Mutating a minibinder against a Streptomyces DUF6368 protein

The target was a DUF6368 family protein from Streptomyces.

Target sequence: MTGPVLVVELPRALSQAALSRLHVLLLSSSTCCEDHGGATFDVSVPGGALGIRSGEGPRPFLVGVGDSVLGTTDDDGEMHVAGLIGFVPTHSITVSAMFNDAVDHTATALLTAAVLDAVGEGVAWAELRYGQESSVAGLEGVIATTTEPPMAYGSAGFLRAWAAQPAFRLVK

Starting binder sequence: MKSSSKYTKLAKKQVIKMILLRLEDIMKKYFGKDDELTEEEFEEFIKEIKKFFNRHKDYLNLDD

Structure prediction before any mutation:
């Protein structure tokens, strides 16, 4: 069963400066970081680097820069994403855990928050499980929530606040 | 509303693409040259490919 994924939507391709800050973040946050073509990174993140107590070794992640996930959908029931987040998404950063334990969900959110801080732009989104809308409403850094489809959009602060909740879990 | 996990599935399709591009890079590293692999290079390839499939096994559905 695949682990959780979070996506940062971006209004444009990352500048070389932003991409360099992302790379530096991933190097400093991991015991191993393999760069693939400058756009995809295999990283192994120890929980301590993110402030998470972990009884196991580093957690494997894939971080990749690519096309917008939301901006490429042709939905007959979709939201107007640009109206929700304040820009038309064209590119994205995908942060995906290779494993699916509770620590991986928390680490996905905290790593994505760090990615947002490093690149300095973009909005994270996540689909919500049934009943999670109330859990995210009113959290710091929430930009928007929707119900059809159930989604939350937010900043690094939003991800950190949400991940701190005891029952935190991402849709996988 | 069409599907409750549609957008997460789209994101995971991008992840699978990135994983497969990584596999292609491994293959090019060892088999993209004209020269045959030495025994040492072949042992390195086997170690790297085992690590790759073990790391990505859930996305690639290799172990149940």

Every structure and outcome here was computed from models of the binding interface, and none was measured.

We began with S4->Y, at a binder loop residue that only grazed the target's E127. The variant was neither a better nor a poorer predicted binder. The tyrosine found no steady partner, so its ring probably had nothing to offer there, and the starting design remained the current lead.

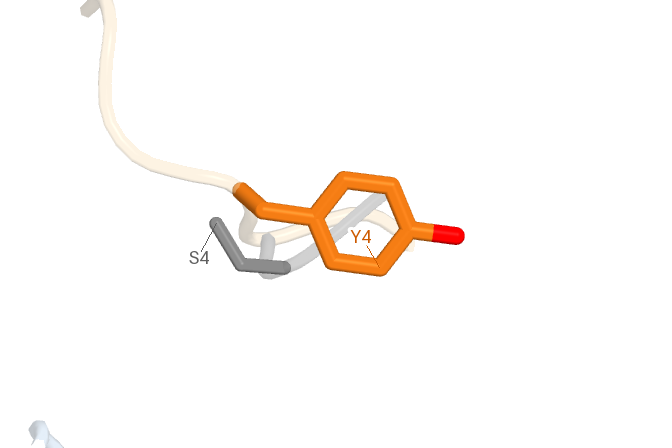
The binder's S4->Y, with no target residue near enough to draw; close-ups show old side chains in gray, new ones in orange and target residues in blue. The close-ups each come from a single predicted structure, whose polar contacts are dashed; a bond that most other predictions lack is treated as absent in the text.

Next came M18->L + R55->F + D58->W + Y59->S. In the binder's first helix, M18 lay against the target's L62 and G64. In its second, R55 rested on the target's D42 and P60 and hydrogen-bonded to S44 and the backbone of V43 and F61. Binder D58 touched target M1 and T2, and binder Y59 touched T2 and M98. Predicted binding hardly moved. The leucine added target T94, the phenylalanine traded hydrogen bonds for packing that included F61 and M98, and the tryptophan reached F99, while the serine made little contact. Gains and losses may have cancelled, and none was kept.

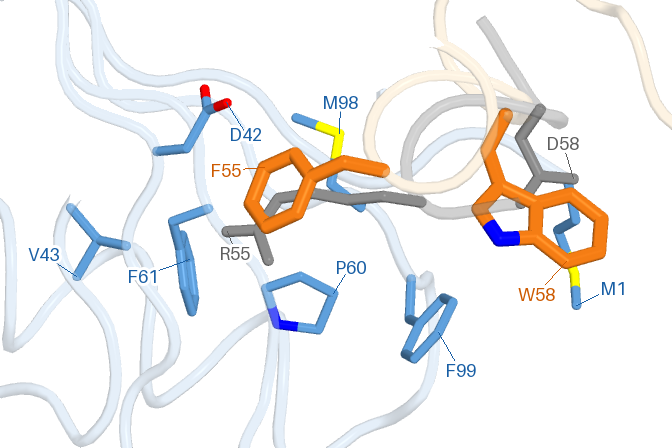
R55->F and D58->W beside target M1, D42, V43, P60, F61, M98 and F99.

K51->R changed a second-helix lysine that formed a salt bridge with the target's E34. The result was an equally good predicted binder. Arginine kept the charge but lost the bridge, which suggests that this pairing contributed little.

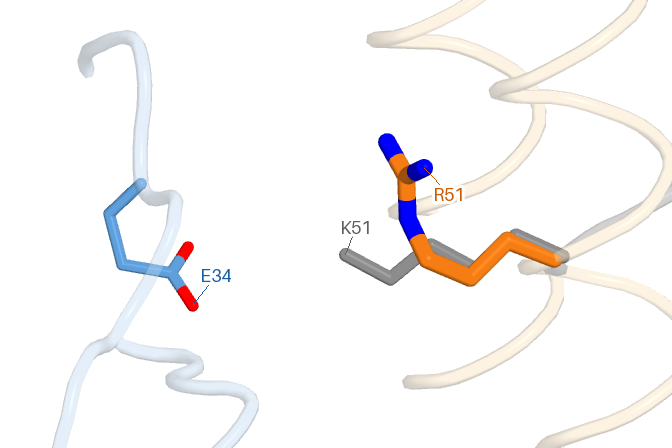
K51->R with target E34.

Back in the binder's loop, S5->D replaced a serine that brushed the target's E127. Again the prediction held level. Aspartate only skimmed E127 and V171 on the target, perhaps too lightly for its charge to matter.

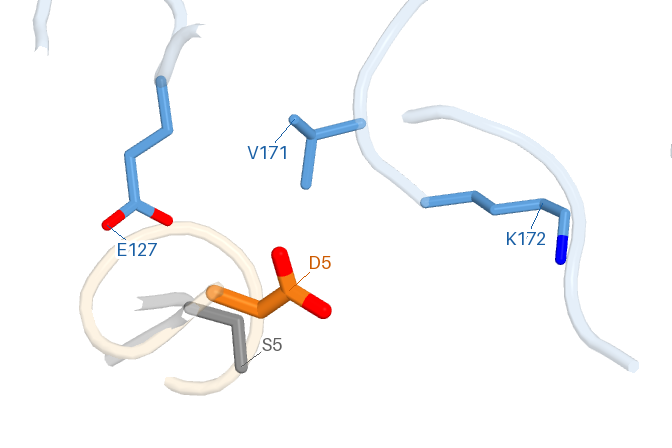
S5->D near target E127, V171 and K172.

D58->Y altered the binder residue resting on the target's M1 and T2. This made no real difference to predicted binding. The ring kept M1 and exchanged T2 for F99, apparently an even trade.

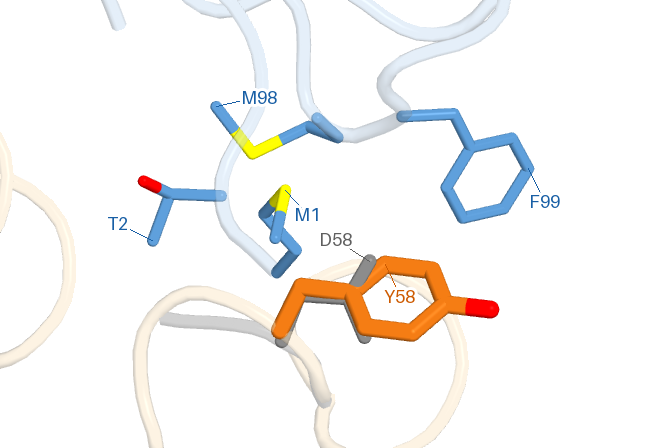
D58->Y among target M1, T2, M98 and F99.

With K2->S, the binder gave up a loop lysine that had no regular contact with the target. The variant matched the current lead as a predicted binder. Serine made no lasting contact either, as one would expect outside the interface.

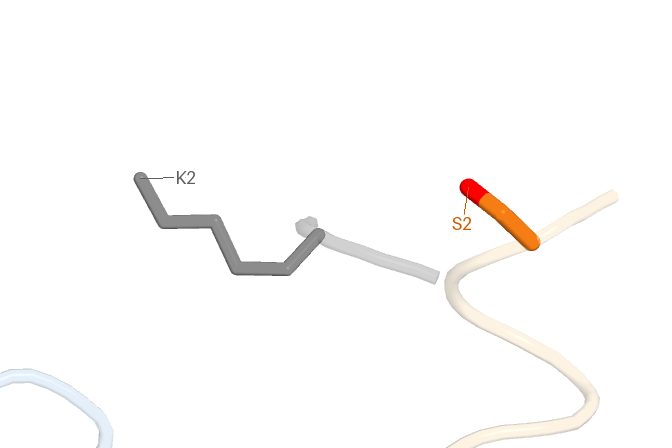
K2->S, with the old binder laid onto the new pose and no target residue close enough to show.

Then came H56->F, where the binder's second-helix histidine leaned on the target's M98. It was a comparable predicted binder. Phenylalanine held M98 and added L62, so one flat ring seemed able to stand in for another. A few contacts faded elsewhere, and the starting design stayed in place.

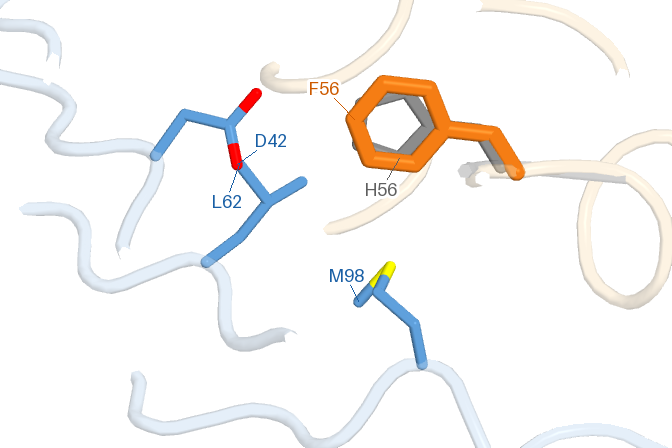
H56->F next to target D42, L62 and M98.

Y59->T exchanged the binder tyrosine that lay against the target's T2 and M98. This variant was a poorer predicted binder. Threonine scarcely reached either residue, and the binder's K12 lost contacts with target T2, G3 and V5. A large side chain probably helped seat this corner. Serine had been tolerated here, but alongside mutations that may have compensated.

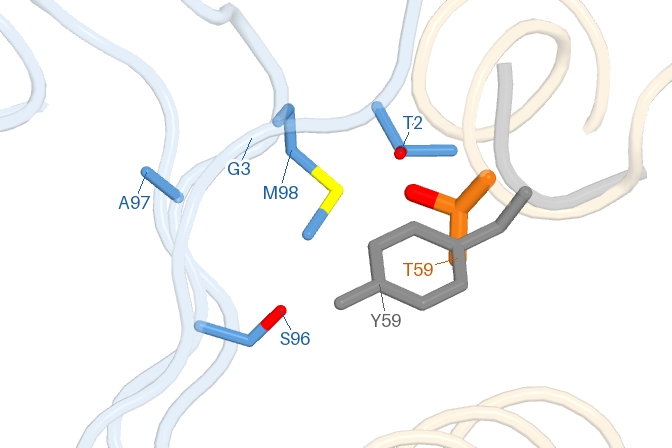
Y59->T with target T2, G3, S96, A97 and M98.

In M1->F + K6->L + K51->M + Y59->I, the binder's M1 had no steady partner, its K6 and K51 formed salt bridges with target D75 and E34, and its Y59 sat on T2 and M98. Together they gave a poorer predicted binder. Isoleucine still touched T2 and M98, but the other new side chains engaged nothing consistently. Losing the bridges or the ring could have been responsible; the variant could not tell us which.

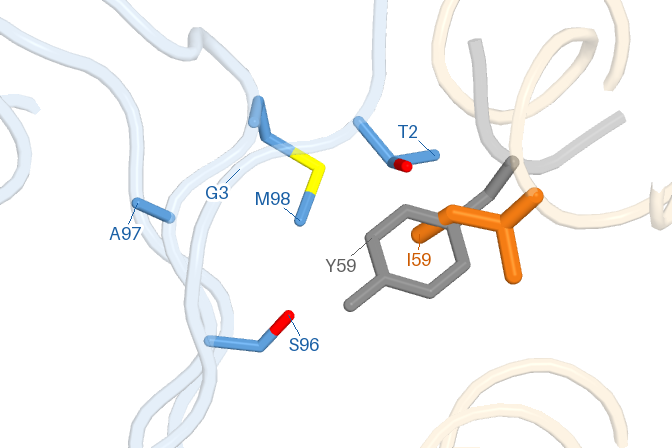
Y59->I with target T2, G3, S96, A97 and M98.

Another combination was T8->K + L10->R + V15->W + Y59->N. The binder's T8 hydrogen-bonded to target E127 and touched V171, while its L10 lay on T73, its V15 on S96, and its Y59 on T2 and M98. What emerged was a far poorer predicted binder. The model could not place it reliably, so there were no new contacts to interpret. Disrupting the threonine's bonds, crowding the valine's site and removing the tyrosine were all plausible causes.

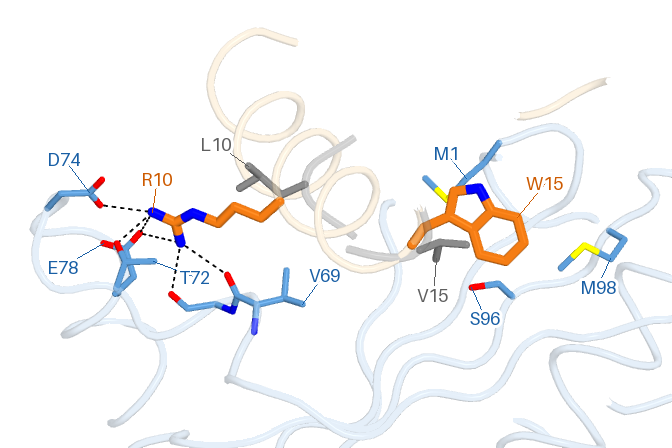
V15->W and L10->R, drawn with target M1, V69, L70, T72, D74, E78, S96 and M98.

R22->Q changed a first-helix arginine that formed salt bridges with target E34 and D42, and both packed against and hydrogen-bonded to H36. The variant was about as good a predicted binder as the current lead. Glutamine stayed on H36 and hydrogen-bonded to D42, so a neutral polar group seemed sufficient.

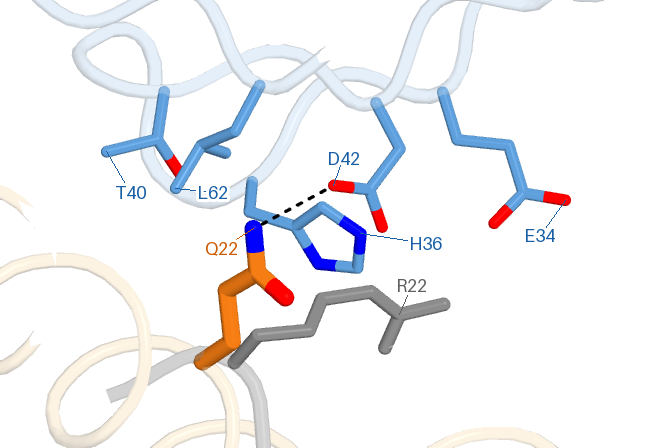
R22->Q among target E34, H36, T40, D42 and L62.

H56->I returned to the binder histidine on the target's M98. Here we got a poorer predicted binder. Isoleucine made no stable contact, and binder K12 slipped from target T2 and G3. Since phenylalanine had been tolerated, the position probably needed the reach and shape of a ring more than hydrophobicity alone.

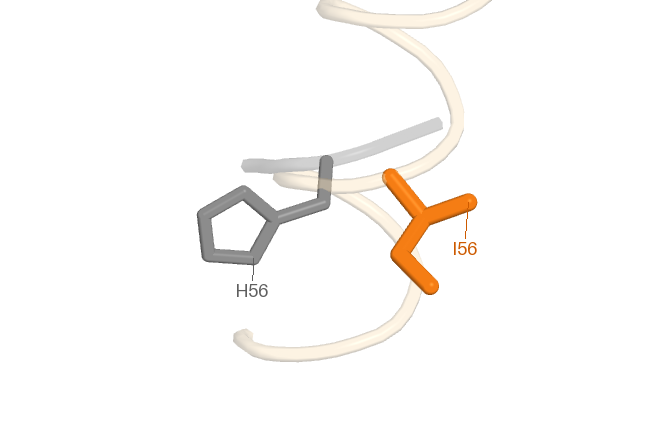
H56->I, with the old binder laid onto the new pose and no target residue within drawing range.

S5->H revisited the binder serine at the fringe of the target's E127. This one was a better predicted binder, and it became the current lead. Histidine packed against both E127 and V171 of the target. Its ring likely covered a surface that serine and aspartate had been too small to use.

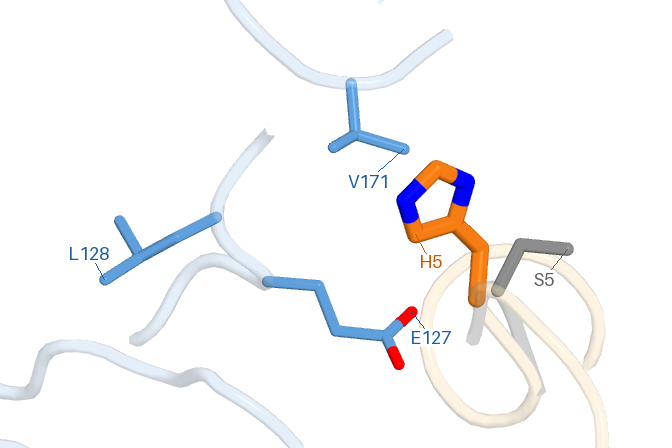
S5->H beside target E127, L128 and V171.

On that background came L10->R, at a first-helix leucine that now only grazed the target's V69. Predicted binding was essentially unchanged, and the mutation was set aside. Arginine packed on V69 and hydrogen-bonded to its backbone, though the contacts did not explain why that brought no gain. It did suggest that arginine alone had not caused the earlier loss of a reliable pose.

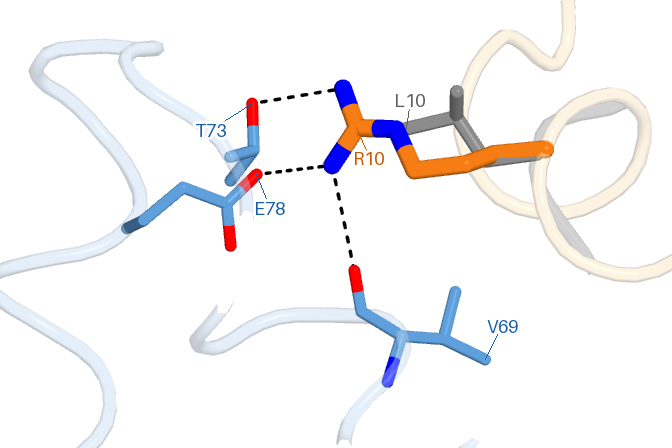
L10->R near target V69, T73 and E78.

M18->W replaced the binder methionine lying over the target's L62 and G64. A better predicted binder resulted, and it took over as the current lead. Tryptophan retained those contacts and spread to target T40 and T94. Glycine has no side chain, so G64 probably left room on the strands for a broad ring, which could cover more than methionine or leucine.

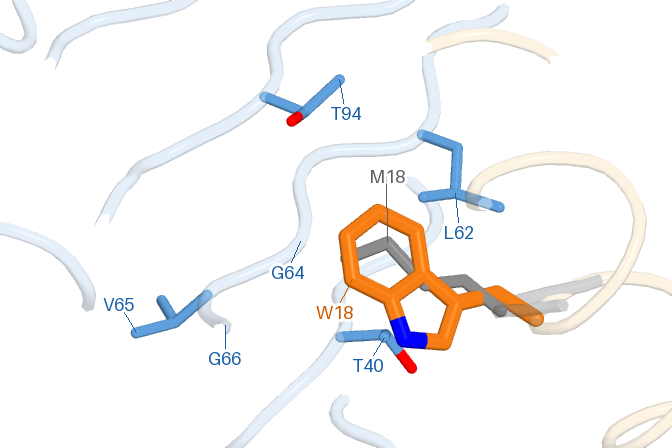
M18->W with target T40, L62, G64, V65, G66 and T94.

We then had L10->R + D25->Q + R55->F + Y59->W. Binder L10 brushed target V69, and binder D25 had no steady contact. The binder's R55 still lay on target D42 and P60 with its hydrogen bonds to V43, S44 and F61, while its Y59 touched T2 and M98 and hydrogen-bonded to S96. The combination was a better predicted binder and was carried forward whole.

The arginine now packed against and hydrogen-bonded to target V69 and T73, and the glutamine just reached H36. The phenylalanine nestled among target D42, V43, P60, F61 and M98. The tryptophan covered T2, V5 and M98 and hydrogen-bonded to the backbone of A97. Broader aromatic packing on largely nonpolar surface was a plausible explanation, but no single mutation could claim the gain.

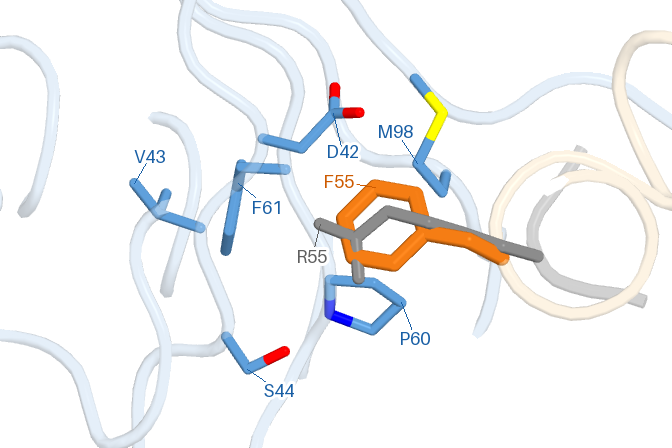
R55->F among target D42, V43, S44, P60, F61 and M98.

D58->N changed a binder aspartate by now in only faint contact with target M1, T2, M98 and F99. It proved no better or poorer as a predicted binder, and was not kept. The new residue hydrogen-bonded to the backbones of M1 and M98 and touched F99. Such bonds may simply have replaced bonds to water.

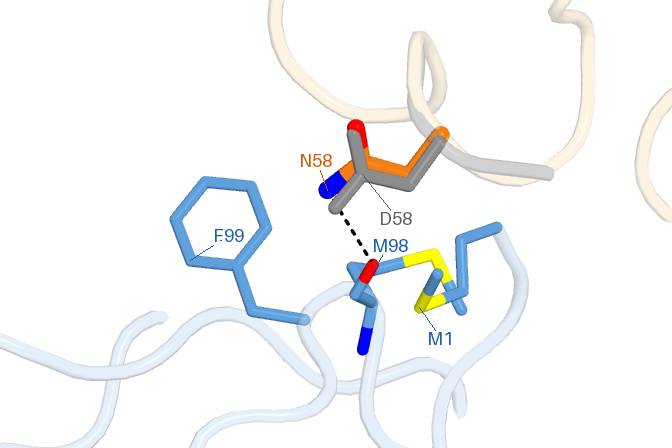
D58->N beside target M1, M98 and F99.

W59->Q replaced the binder tryptophan that spanned target T2, V5 and M98 and bonded to the A97 backbone. That left a poorer predicted binder. Glutamine kept T2 and M98 but lost V5 and A97, and binder H56 came away from M98. As with threonine, the likely cost was the missing ring, so tryptophan stayed.

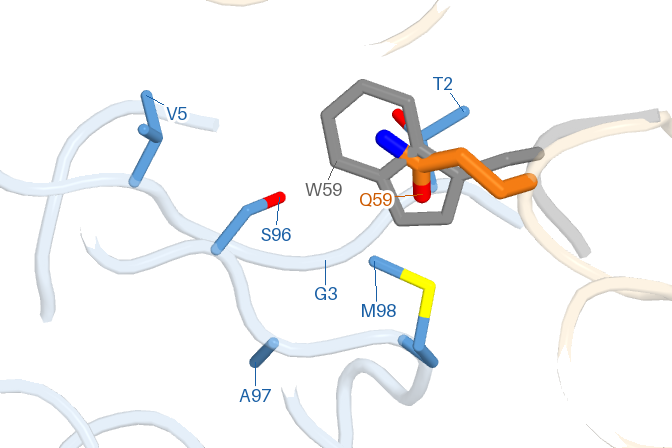
W59->Q with target T2, G3, V5, S96, A97 and M98.

S3->K altered a binder loop serine with no consistent target contact. As a predicted binder, the variant was on a par with the current lead. Lysine found no partner either, presumably remaining in solvent, and was not retained.

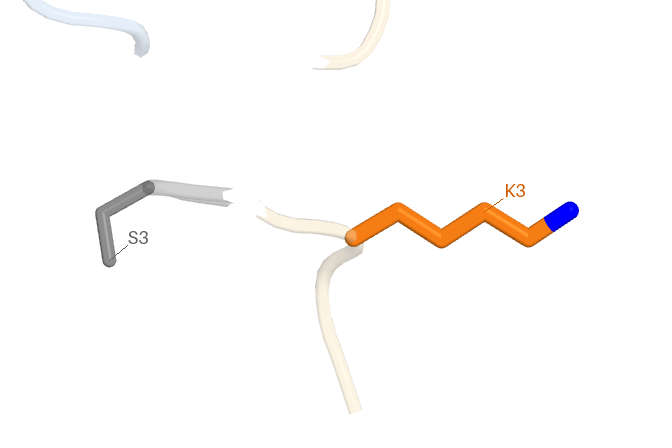
S3->K, with the old binder laid onto the new pose and no target residue near enough to appear.

The best design overall therefore carried S5->H + L10->R + M18->W + D25->Q + R55->F + Y59->W. It was a far better predicted binder than the starting design, with a confidently modelled interface.

Final binder sequence: MKSSHKYTKRAKKQVIKWILLRLEQIMKKYFGKDDELTEEEFEEFIKEIKKFFNFHKDWLNLDD

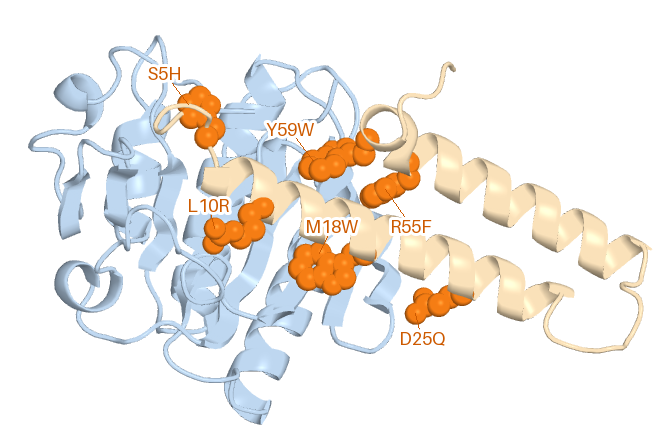
The whole final complex, with the target in pale blue, the binder in pale orange and side chains that differ from the start as orange spheres.

So what did this target want? The predictions favored rings on the binder: histidine at 5 against target E127 and V171, tryptophan at 18 over L62 and G64, and a large aromatic at 59 against T2, V5 and M98. At binder position 56, histidine or phenylalanine served. The binder's F55 and R10 also made extensive contacts, although they helped only as part of a combination.

The rest of the modelled interface relied on the binder's first helix, with K6 paired to target D74, Y7 packed among L70, W125, P149 and M151, T8 bonded to E127, K12 bonded to T2 and G3, and the small A11 and V15 against V69 and S96. None of these was varied alone. Binder positions 2, 3, 4, 22, 51 and 58 accepted their substitutions with little predicted effect. The predictions argued against isoleucine at 56, against trading the ring at 59 for a smaller side chain, and for caution with larger residues at 8 and 15.